# Reshaping a minibinder against a nuclear transport factor 2 family protein

The target is a nuclear transport factor 2 family protein from Actinomycetota.

Target sequence: MNPREGIERLLFDYCDGIDRGDFESTANLFGEAGLYGLVGSGAAEGAQQVLATFHASVRTYDGLPRTRHVVTNVVIDVHESQTSGTARSYITVLHQAPGCTLAPVVGGTYHDRVHLVDGQWQFAERRMIIELIGDMSTHLKTSPF

Starting binder sequence: QNRPELIKLGFLKFKKYIEENPDEELKKRLGEEILKMFKEFIKEATKTILNLPAEEFSKKAEEILKKNFGKHVGFFLFFFYLYGLFQQ

Computed backbone of the complex, before any changes:
Amino acid sequence: MNPREGIERLLFDYCDGIDRGDFESTANLFGEAGLYGLVGSGAAEGAQQVLATFHASVRTYDGLPRTRHVVTNVVIDVHESQTSGTARSYITVLHQAPGCTLAPVVGGTYHDRVHLVDGQWQFAERRMIIELIGDMSTHLKTSPF
Amino acid sequence: QNRPELIKLGFLKFKKYIEENPDEELKKRLGEEILKMFKEFIKEATKTILNLPAEEFSKKAEEILKKNFGKHVGFFLFFFYLYGLFQQ
Repeated sequence: MNPREGIERLLFDYCDGIDRGDFESTANLFGEAGLYGLVGSGAAEGAQQVLATFHASVRTYDGLPRTRHVVTNVVIDVHESQTSGTARSYITVLHQAPGCTLAPVVGGTYHDRVHLVDGQWQFAERRMIIELIGDMSTHLKTSPF
Repeated sequence: QNRPELIKLGFLKFKKYIEENPDEELKKRLGEEILKMFKEFIKEATKTILNLPAEEFSKKAEEILKKNFGKHVGFFLFFFYLYGLFQQ
């Protein structure tokens, strides 16, 4: 698998892992030292802290988050070494809570540093900019009442 | 998003979550060391800064975290921000 394909697979494995509710496997994509945070703020460091942040940010219903993480507008730069690179992408999160309509709840951008560790592409750093937030008040009004 | 508002909201929601769940479930989700640090911080913050407005709460929470938890300050503030933003 060439580096670009490996990096693309990493971006998609993150989305798929979250949407399956497999937070442990998704957190392991950061390895022992990978950083996960917002642009311009502190970050979780390493899979254990990343795992804690998934539990903080992703609500589940019988173990499933009822989300679809949609990554688009992907720009990948592979460094000359062929063992590291950067990725920039858009993220849209769709969500359907029980009894609710499907709604986009987050729109943002990922800024990633990625690297190859023992044959596996991992996040050295994933930074988010959360730019767009869905209208949770309208969503709640249409759901239970 | 107003970061200090979300940090305080996240703190309040997470404090309630900690109080409402058995330690064994919390340890599975957070890890024993991380849970211990959260409980210590929550106890101190509840006694000293709970009733402060969000901007002052956030500044003093950061001071408490720097004093007692050093390098984990960024992780704690990020965690509470996420909890405030995404947990209902």

Every structure and effect on binding described here is a computer prediction, plausible perhaps, but never measured.

## The contacts along the target helix

The first mutant carries the binder substitution F75E, and the modelled interface deteriorates sharply. F75, on the binder's fifth helix, lies against target A44 and the helical target residues Q49, A52 and T53. With glutamate there, the binder has no reliable predicted placement. The likely reason is that a broad, nonpolar ring gives way to a charged group that is costly to take out of water.

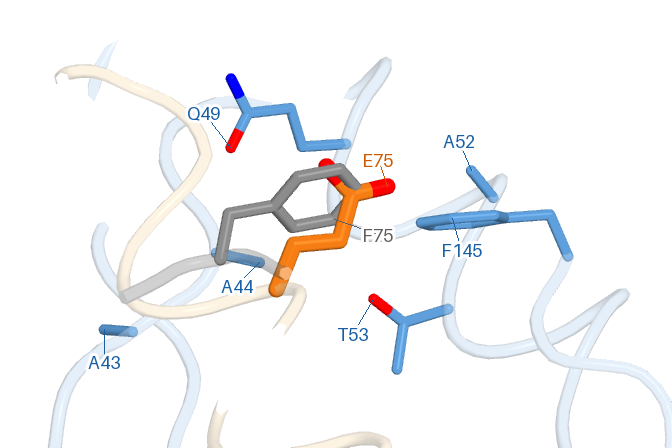
F75E beside target A44, Q49, A52 and T53, with the old side chain in gray, the new one in orange and target residues in blue. Dashes in these pictures mark polar contacts in a single prediction; the description keeps to bonds found in a majority of the models.

With R29N, on the binder's second helix, the modelled interface improves. Arginine rests against target H55, and the shorter asparagine keeps that contact while adding a backbone hydrogen bond to it. Binder L30 also gains a backbone hydrogen bond, to target Q48, although binder F75 loses target A52. This stretch may simply sit better against the target helix. The mutant becomes the baseline, the design on which further substitutions are made.

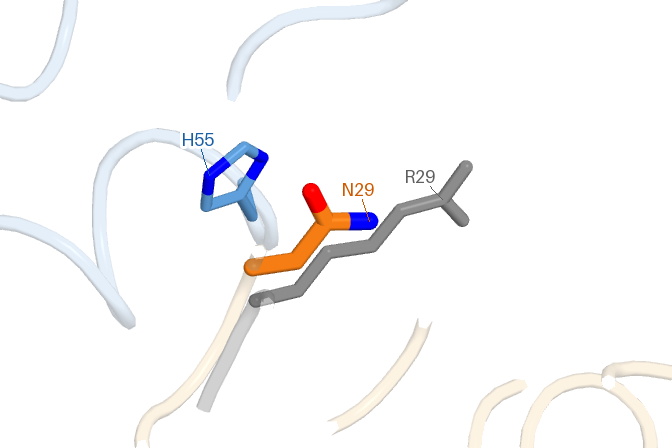
R29N next to target H55.

## The fifth helix and the chain ends

Q1M+F78L+Q87H improves the modelled interface too, and all three substitutions join the baseline. On the fifth helix, leucine at 78 keeps target G37, L38 and A43 but gives up the ring's contacts with Y36, T53 and M128. In the binder's tail, H87 retains a hydrogen bond to the backbone of target A56 and drops the one to H55. Position 1 makes no lasting contact either way, and binder F75 regains target A52. A smaller residue at 78 may let the helix settle, but no substitution can be credited individually.

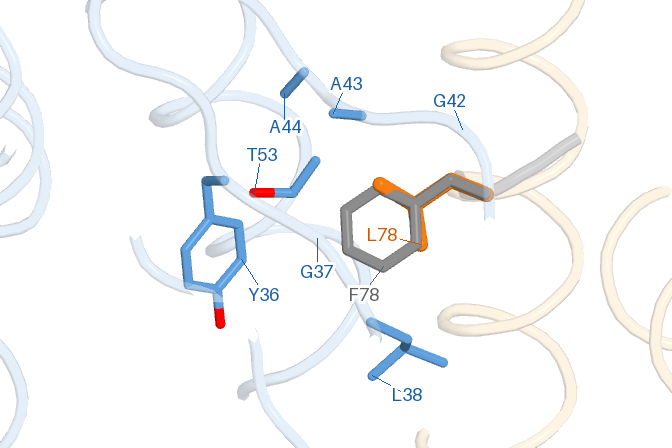
F78L among target Y36, G37, L38, A43 and T53.

M1W+H87N+Q88N leaves the modelled interface essentially unchanged, so the baseline stays. The tryptophan reaches target I133, while N88 loses the contact that glutamine makes with target M136. N87 still hydrogen-bonds to the backbone of target A56 but no longer leans on that residue. Elsewhere, binder L82 gains target T53 and binder L78 loses target L38. The gains and losses may roughly cancel.

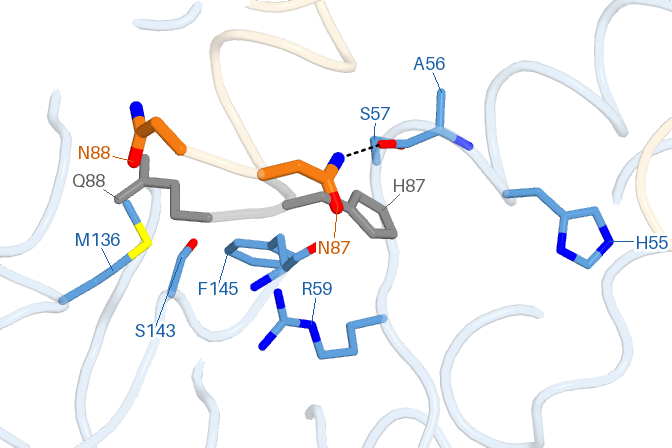
H87N+Q88N near target H55, A56, S57 and M136.

For H72N+F79V+L82N, all on the fifth helix, the modelled interface deteriorates. N72 preserves the hydrogen bond to target Q49, but valine at 79 reaches only target A56, where phenylalanine also covers A52. N82 meets target S57, which leucine only grazes, and target T53 trades binder F75 for L78. Putting a polar amide in place of leucine could be costly, though the other changes may contribute.

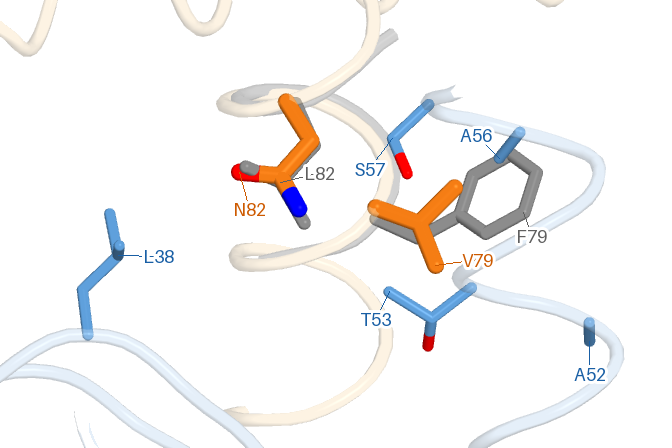
F79V+L82N facing target A52, T53, A56 and S57.

The next mutant is K13Y+E32H+Q88W, and its modelled interface deteriorates severely, leaving no dependable bound arrangement. In the baseline, binder K13 and E32 have no stable partner on the target, while Q88 touches target M136. A bulky tryptophan might fit poorly at the tail, or removing the charged residues might disturb the binder itself. The contacts cannot tell these apart.

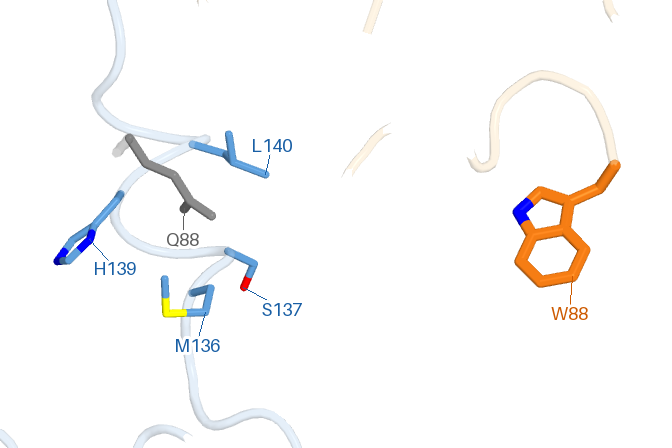
Q88W, overlaid on the baseline's pose, near target M136, S137, H139 and L140.

L9M+F86V+Q88I also makes the modelled interface deteriorate. F86, at the end of the fifth helix, spans target S57 and V106, whereas valine reaches only S57. I88 loses target M136, and position 9 has no consistent contact before or after. Lost reach at the binder's far end is a reasonable explanation: valine is hydrophobic, but much shorter than phenylalanine.

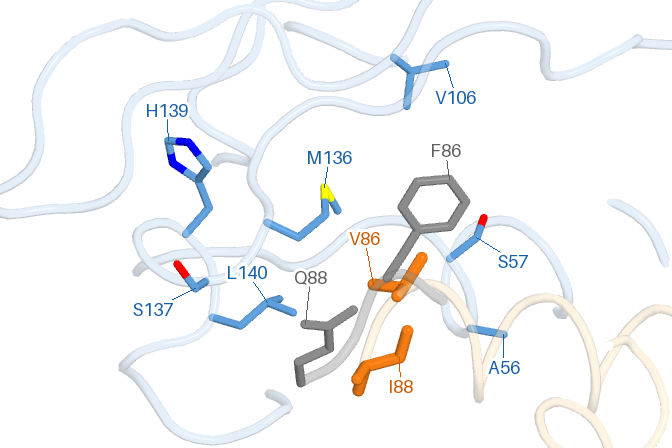
F86V+Q88I with target S57, V106 and M136.

With L9F+H72R+L82V, the modelled interface again deteriorates. Arginine at 72 only brushes target Q49, losing histidine's hydrogen bond. V82 contacts target S57, binder F75 loses target T53, and F9 finds no regular partner. Valine branches close to the backbone and generally suits a helix less well than leucine, which may add to the cost.

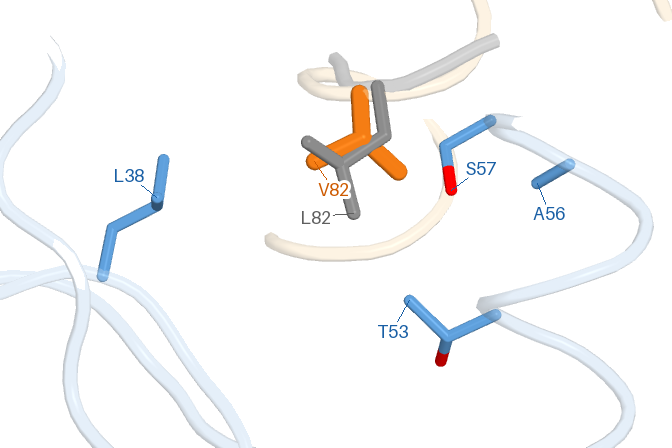
L82V opposite target L38, T53, A56 and S57.

## Around target Q48, A52 and A56

Y83V makes no appreciable difference to the modelled interface and is not kept. Valine holds the fifth helix's contact with target A56 and adds target F145, which binder F14, Y17 and H87 now touch as well. The large aromatic side chain appears dispensable here, and extra contacts do not automatically make a better design.

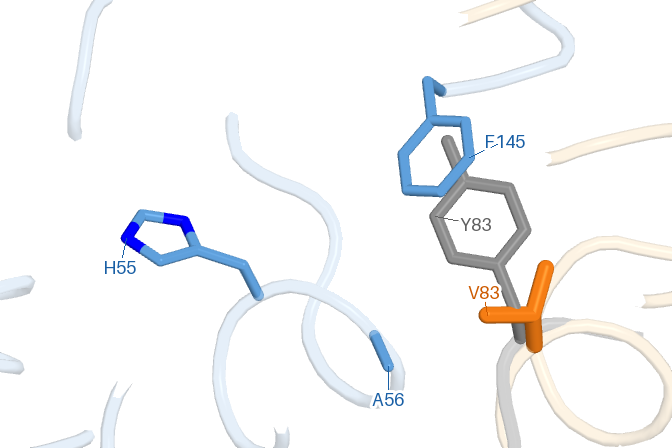
Y83V beside target H55, A56 and F145.

The modelled interface also holds steady with I34T, on the third helix, and the baseline keeps its isoleucine. That side chain lies against target Q48 and Q49, while the smaller, more polar threonine makes no persistent contact. Those contacts with two flexible glutamines seem to contribute little.

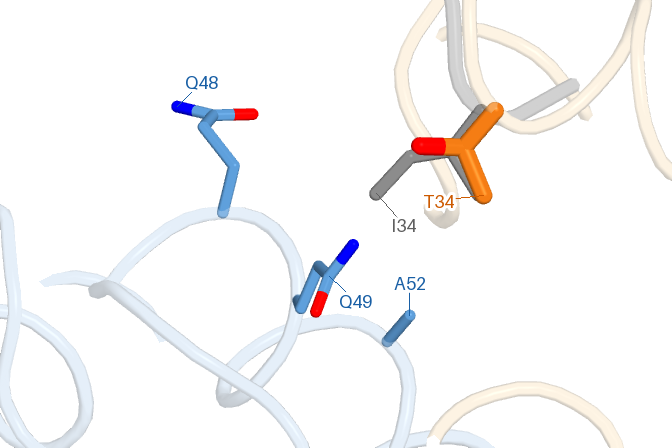
I34T near target Q48, Q49 and A52.

L30T, on the second helix, makes the modelled interface deteriorate drastically. Leucine sits against target A52, and with threonine the binder can no longer be placed with confidence. Alanine offers only a methyl group, so a partner may need leucine's length and nonpolar tip to cover it. Threonine could also unsettle the helix. Much the same chemical change is thus harmless at binder position 34 and damaging at 30.

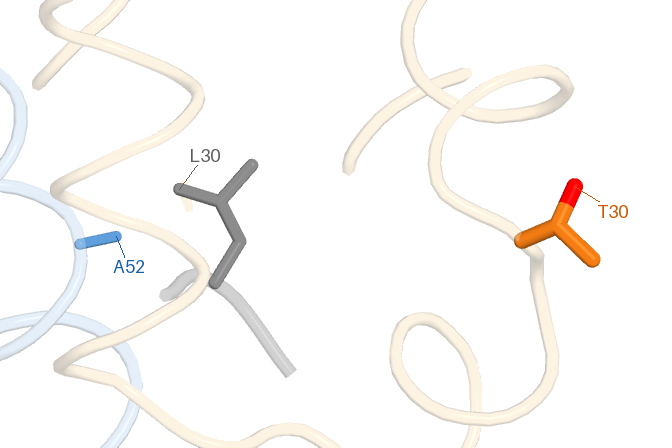
L30T, superimposed on the baseline's pose, next to target A52.

Under N29T+F75I+H87E, the modelled interface deteriorates steeply, and no trustworthy complex emerges. All three positions touch the target in the baseline: N29 at target H55, F75 across target A44, Q49, A52 and T53, and H87 at target A56. Isoleucine cannot reproduce a flat aromatic face, which makes it a suspect after F75E, but the threonine or the new negative charge could share the blame.

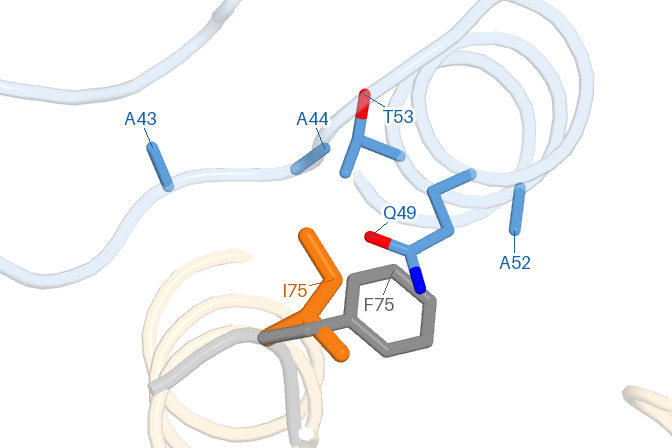
F75I, placed on the baseline's pose, with target A44, Q49, A52 and T53.

## Between the target's helix and strands

With G31P+L82F+Y83F, the modelled interface deteriorates. Proline in the binder loop makes firmer contact with target Q48, and F83 keeps target A56. Where L82 only skims the surface, phenylalanine presses against target L38, T53, A56, S57 and M128. Binder L78 meanwhile exchanges target A43 for T53. These richer contacts do not explain the result, although the ring might displace the helix or the proline might strain its loop.

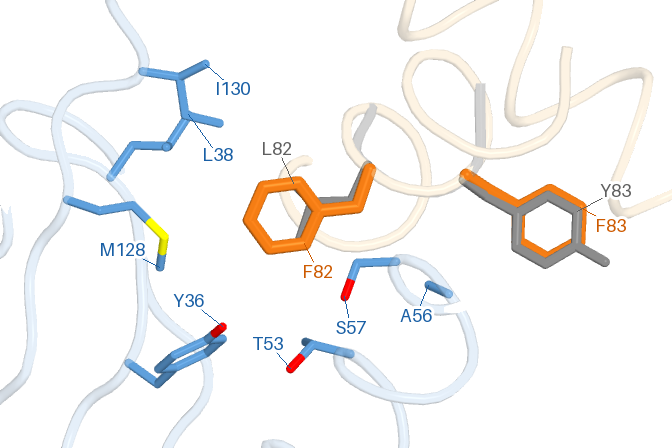
L82F+Y83F among target L38, T53, A56, S57 and M128.

L9R+Y81L+L85G brings a large deterioration of the modelled interface, with the binder's position left uncertain. In the baseline, Y81 covers target L38, L85 lightly touches target I130, I133 and M136, and L9 has no settled contact. Glycine removes a side chain beside that hydrophobic patch and tends to loosen helices. It is a plausible culprit, but so are the lost ring and the added charge.

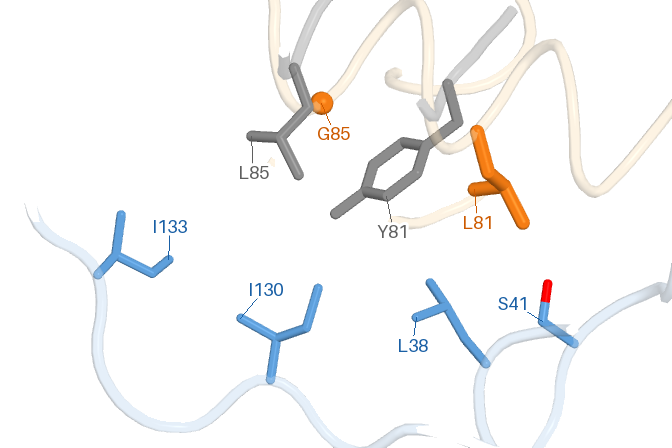
Y81L+L85G near target L38, S41, I130 and I133.

G74N+L78V+F79L alters the middle of the fifth helix, and the modelled interface deteriorates markedly. N74 meets target G42, but V78 only grazes target G37, S41 and G42, where leucine nestles against G37, L38 and A43. L79 keeps target A56 and loses A52. Binder F75 and I34 also shed contacts, while F14 and H87 gain some. Valine may be too short to reach the target strand, and a side chain at 74 may hold the helix away.

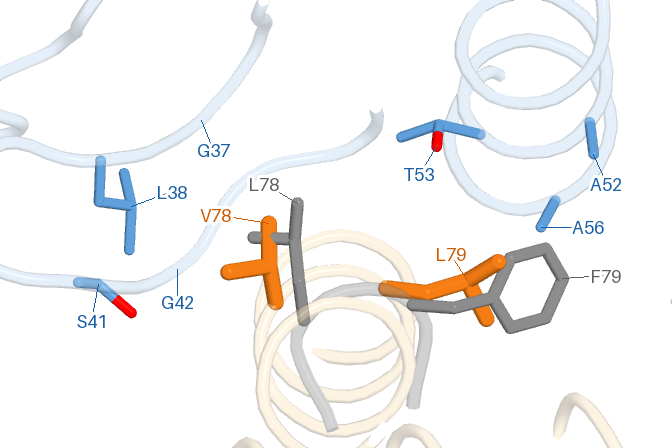
L78V+F79L with target G37, L38, G42, A52 and A56.

With N51D+F79V+Y83V, the modelled interface improves, and this mutant becomes the baseline. Position 79 moves from target A52 and A56 to T53, V83 touches target S57 as well as A56, and binder F14 comes against A56. D51, in a binder loop, has no stable target contact, like the asparagine before it. Binder F75 loses target A52 and T53, and H87 loses its hydrogen bond to target A56.

Y83V alone is neutral, and F79V appears earlier in a mutant that fares worse. Shrinking both rings together may let the helices nest more closely, though an indirect effect of D51 cannot be excluded.

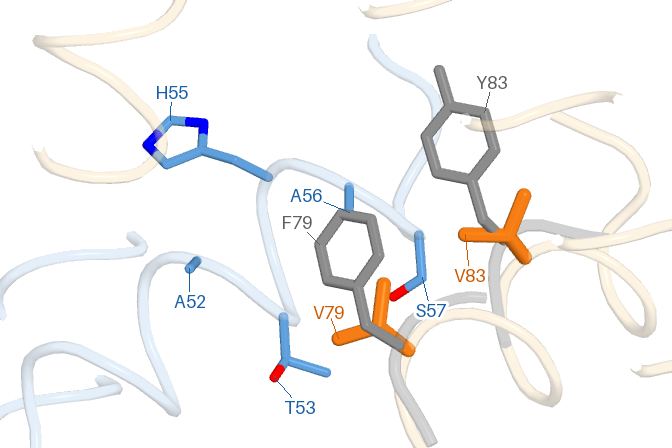
F79V+Y83V along target A52, T53, A56 and S57.

R3M+F75Y+L78H causes the modelled interface to deteriorate heavily. Y75 keeps target A44 and Q49, adds A43 and hydrogen-bonds to the Q49 backbone. H78 bonds to the backbone of target Y36 but lies against only G37, whereas leucine in this baseline also covers Y36, A43, A44 and T53. M3 loses arginine's faint contact with target L38 and S41. The new hydrogen bonds probably fail to repay the lost packing and the cost of burying polar groups.

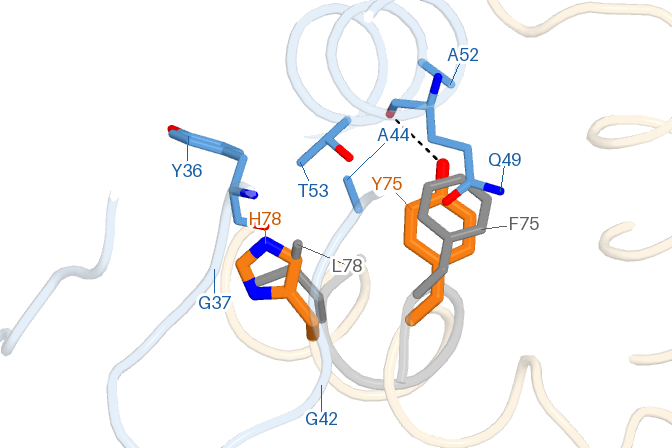
F75Y+L78H beside target Y36, G37, A44, Q49 and T53.

## The rim of the interface

For I34N+V83Y+H87Q, the modelled interface deteriorates. N34 only brushes target Q48 and Q49, where isoleucine rests on both and on A52. Q87 restores a hydrogen bond to the backbone of target A56, and binder F75 and L82 pick up contacts. However, Y83 loses target S57, binder F14 leaves target A56 and binder V79 leaves target T53. This fits the idea that the valines work as a pair, without isolating it.

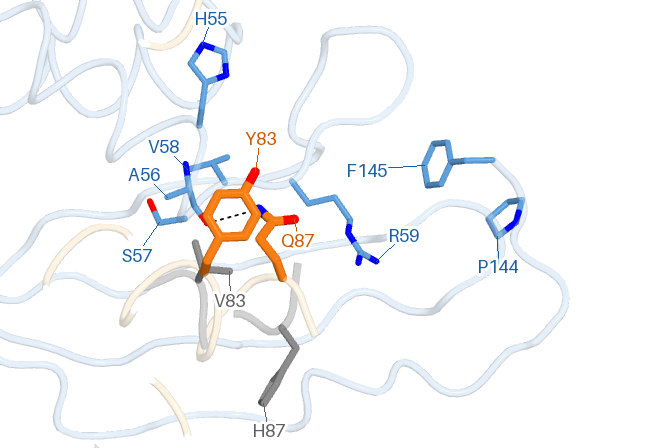
V83Y+H87Q near target H55, A56, S57 and R59.

N29R+H72K+Y81F leaves the modelled interface about where it is, and is not adopted. R29 touches target H55 as asparagine does, K72 is as marginal at target Q49 as histidine now is, and F81 still covers target L38. The tyrosine hydroxyl looks unnecessary. Asparagine's earlier advantage at 29 may have faded in this baseline, or may be masked by the other substitutions.

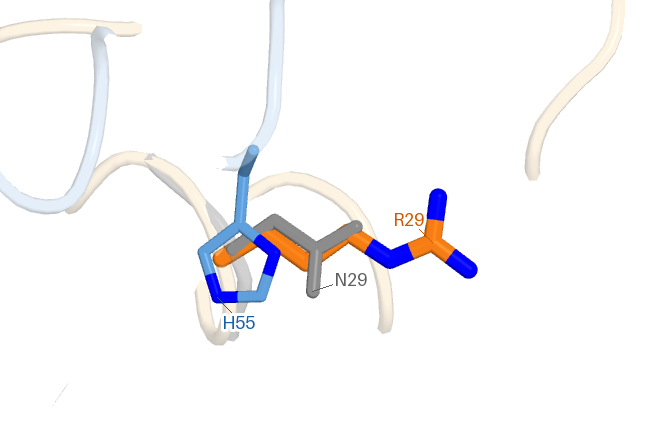
N29R against target H55.

## What this target wants from a binder

The best design carries Q1M+R29N+N51D+F78L+F79V+Y83V+Q87H. Its modelled interface is greatly improved over the start and is predicted with confidence.

Final binder sequence: MNRPELIKLGFLKFKKYIEENPDEELKKNLGEEILKMFKEFIKEATKTILDLPAEEFSKKAEEILKKNFGKHVGFFLLVFYLVGLFHQ

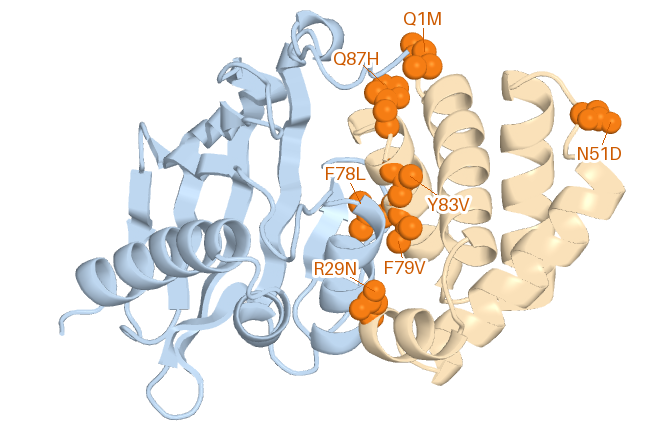
The final complex, with the target in pale blue, the binder in pale orange and the side chains that differ from the start as orange spheres.

The predictions favor a nonpolar face on the binder's fifth helix, with each side chain sized to its site. That means phenylalanine at 75 against target A44 and Q49, leucine at 78 between the target's Y36–G37 strand and T53, and small valines at 79 and 83 along target T53, A56 and S57. Larger side chains appear to suit the outlying hydrophobic residues: a ring at 81 for target L38, leucine at 85 for target I130 and I133, and phenylalanine at 86 for target V106. Most of these preferences are inferred from combined substitutions.

Away from that helix, the predictions strongly favor leucine over threonine at 30, against target A52. Binder F14 adds cover for target A56, and asparagine at 29 suits target H55, although arginine is tolerated later. Binder position 34 accepts threonine.

The clearest things to avoid are a negative charge at 75 and a short polar residue at 30. Mutants that otherwise replace binder F75, put valine or histidine at 78, change L82, or trim L85 or F86 also fare worse, always alongside other changes. Across this surface, the predictions favor well-fitted hydrophobic contact over simply adding bulk or hydrogen bonds.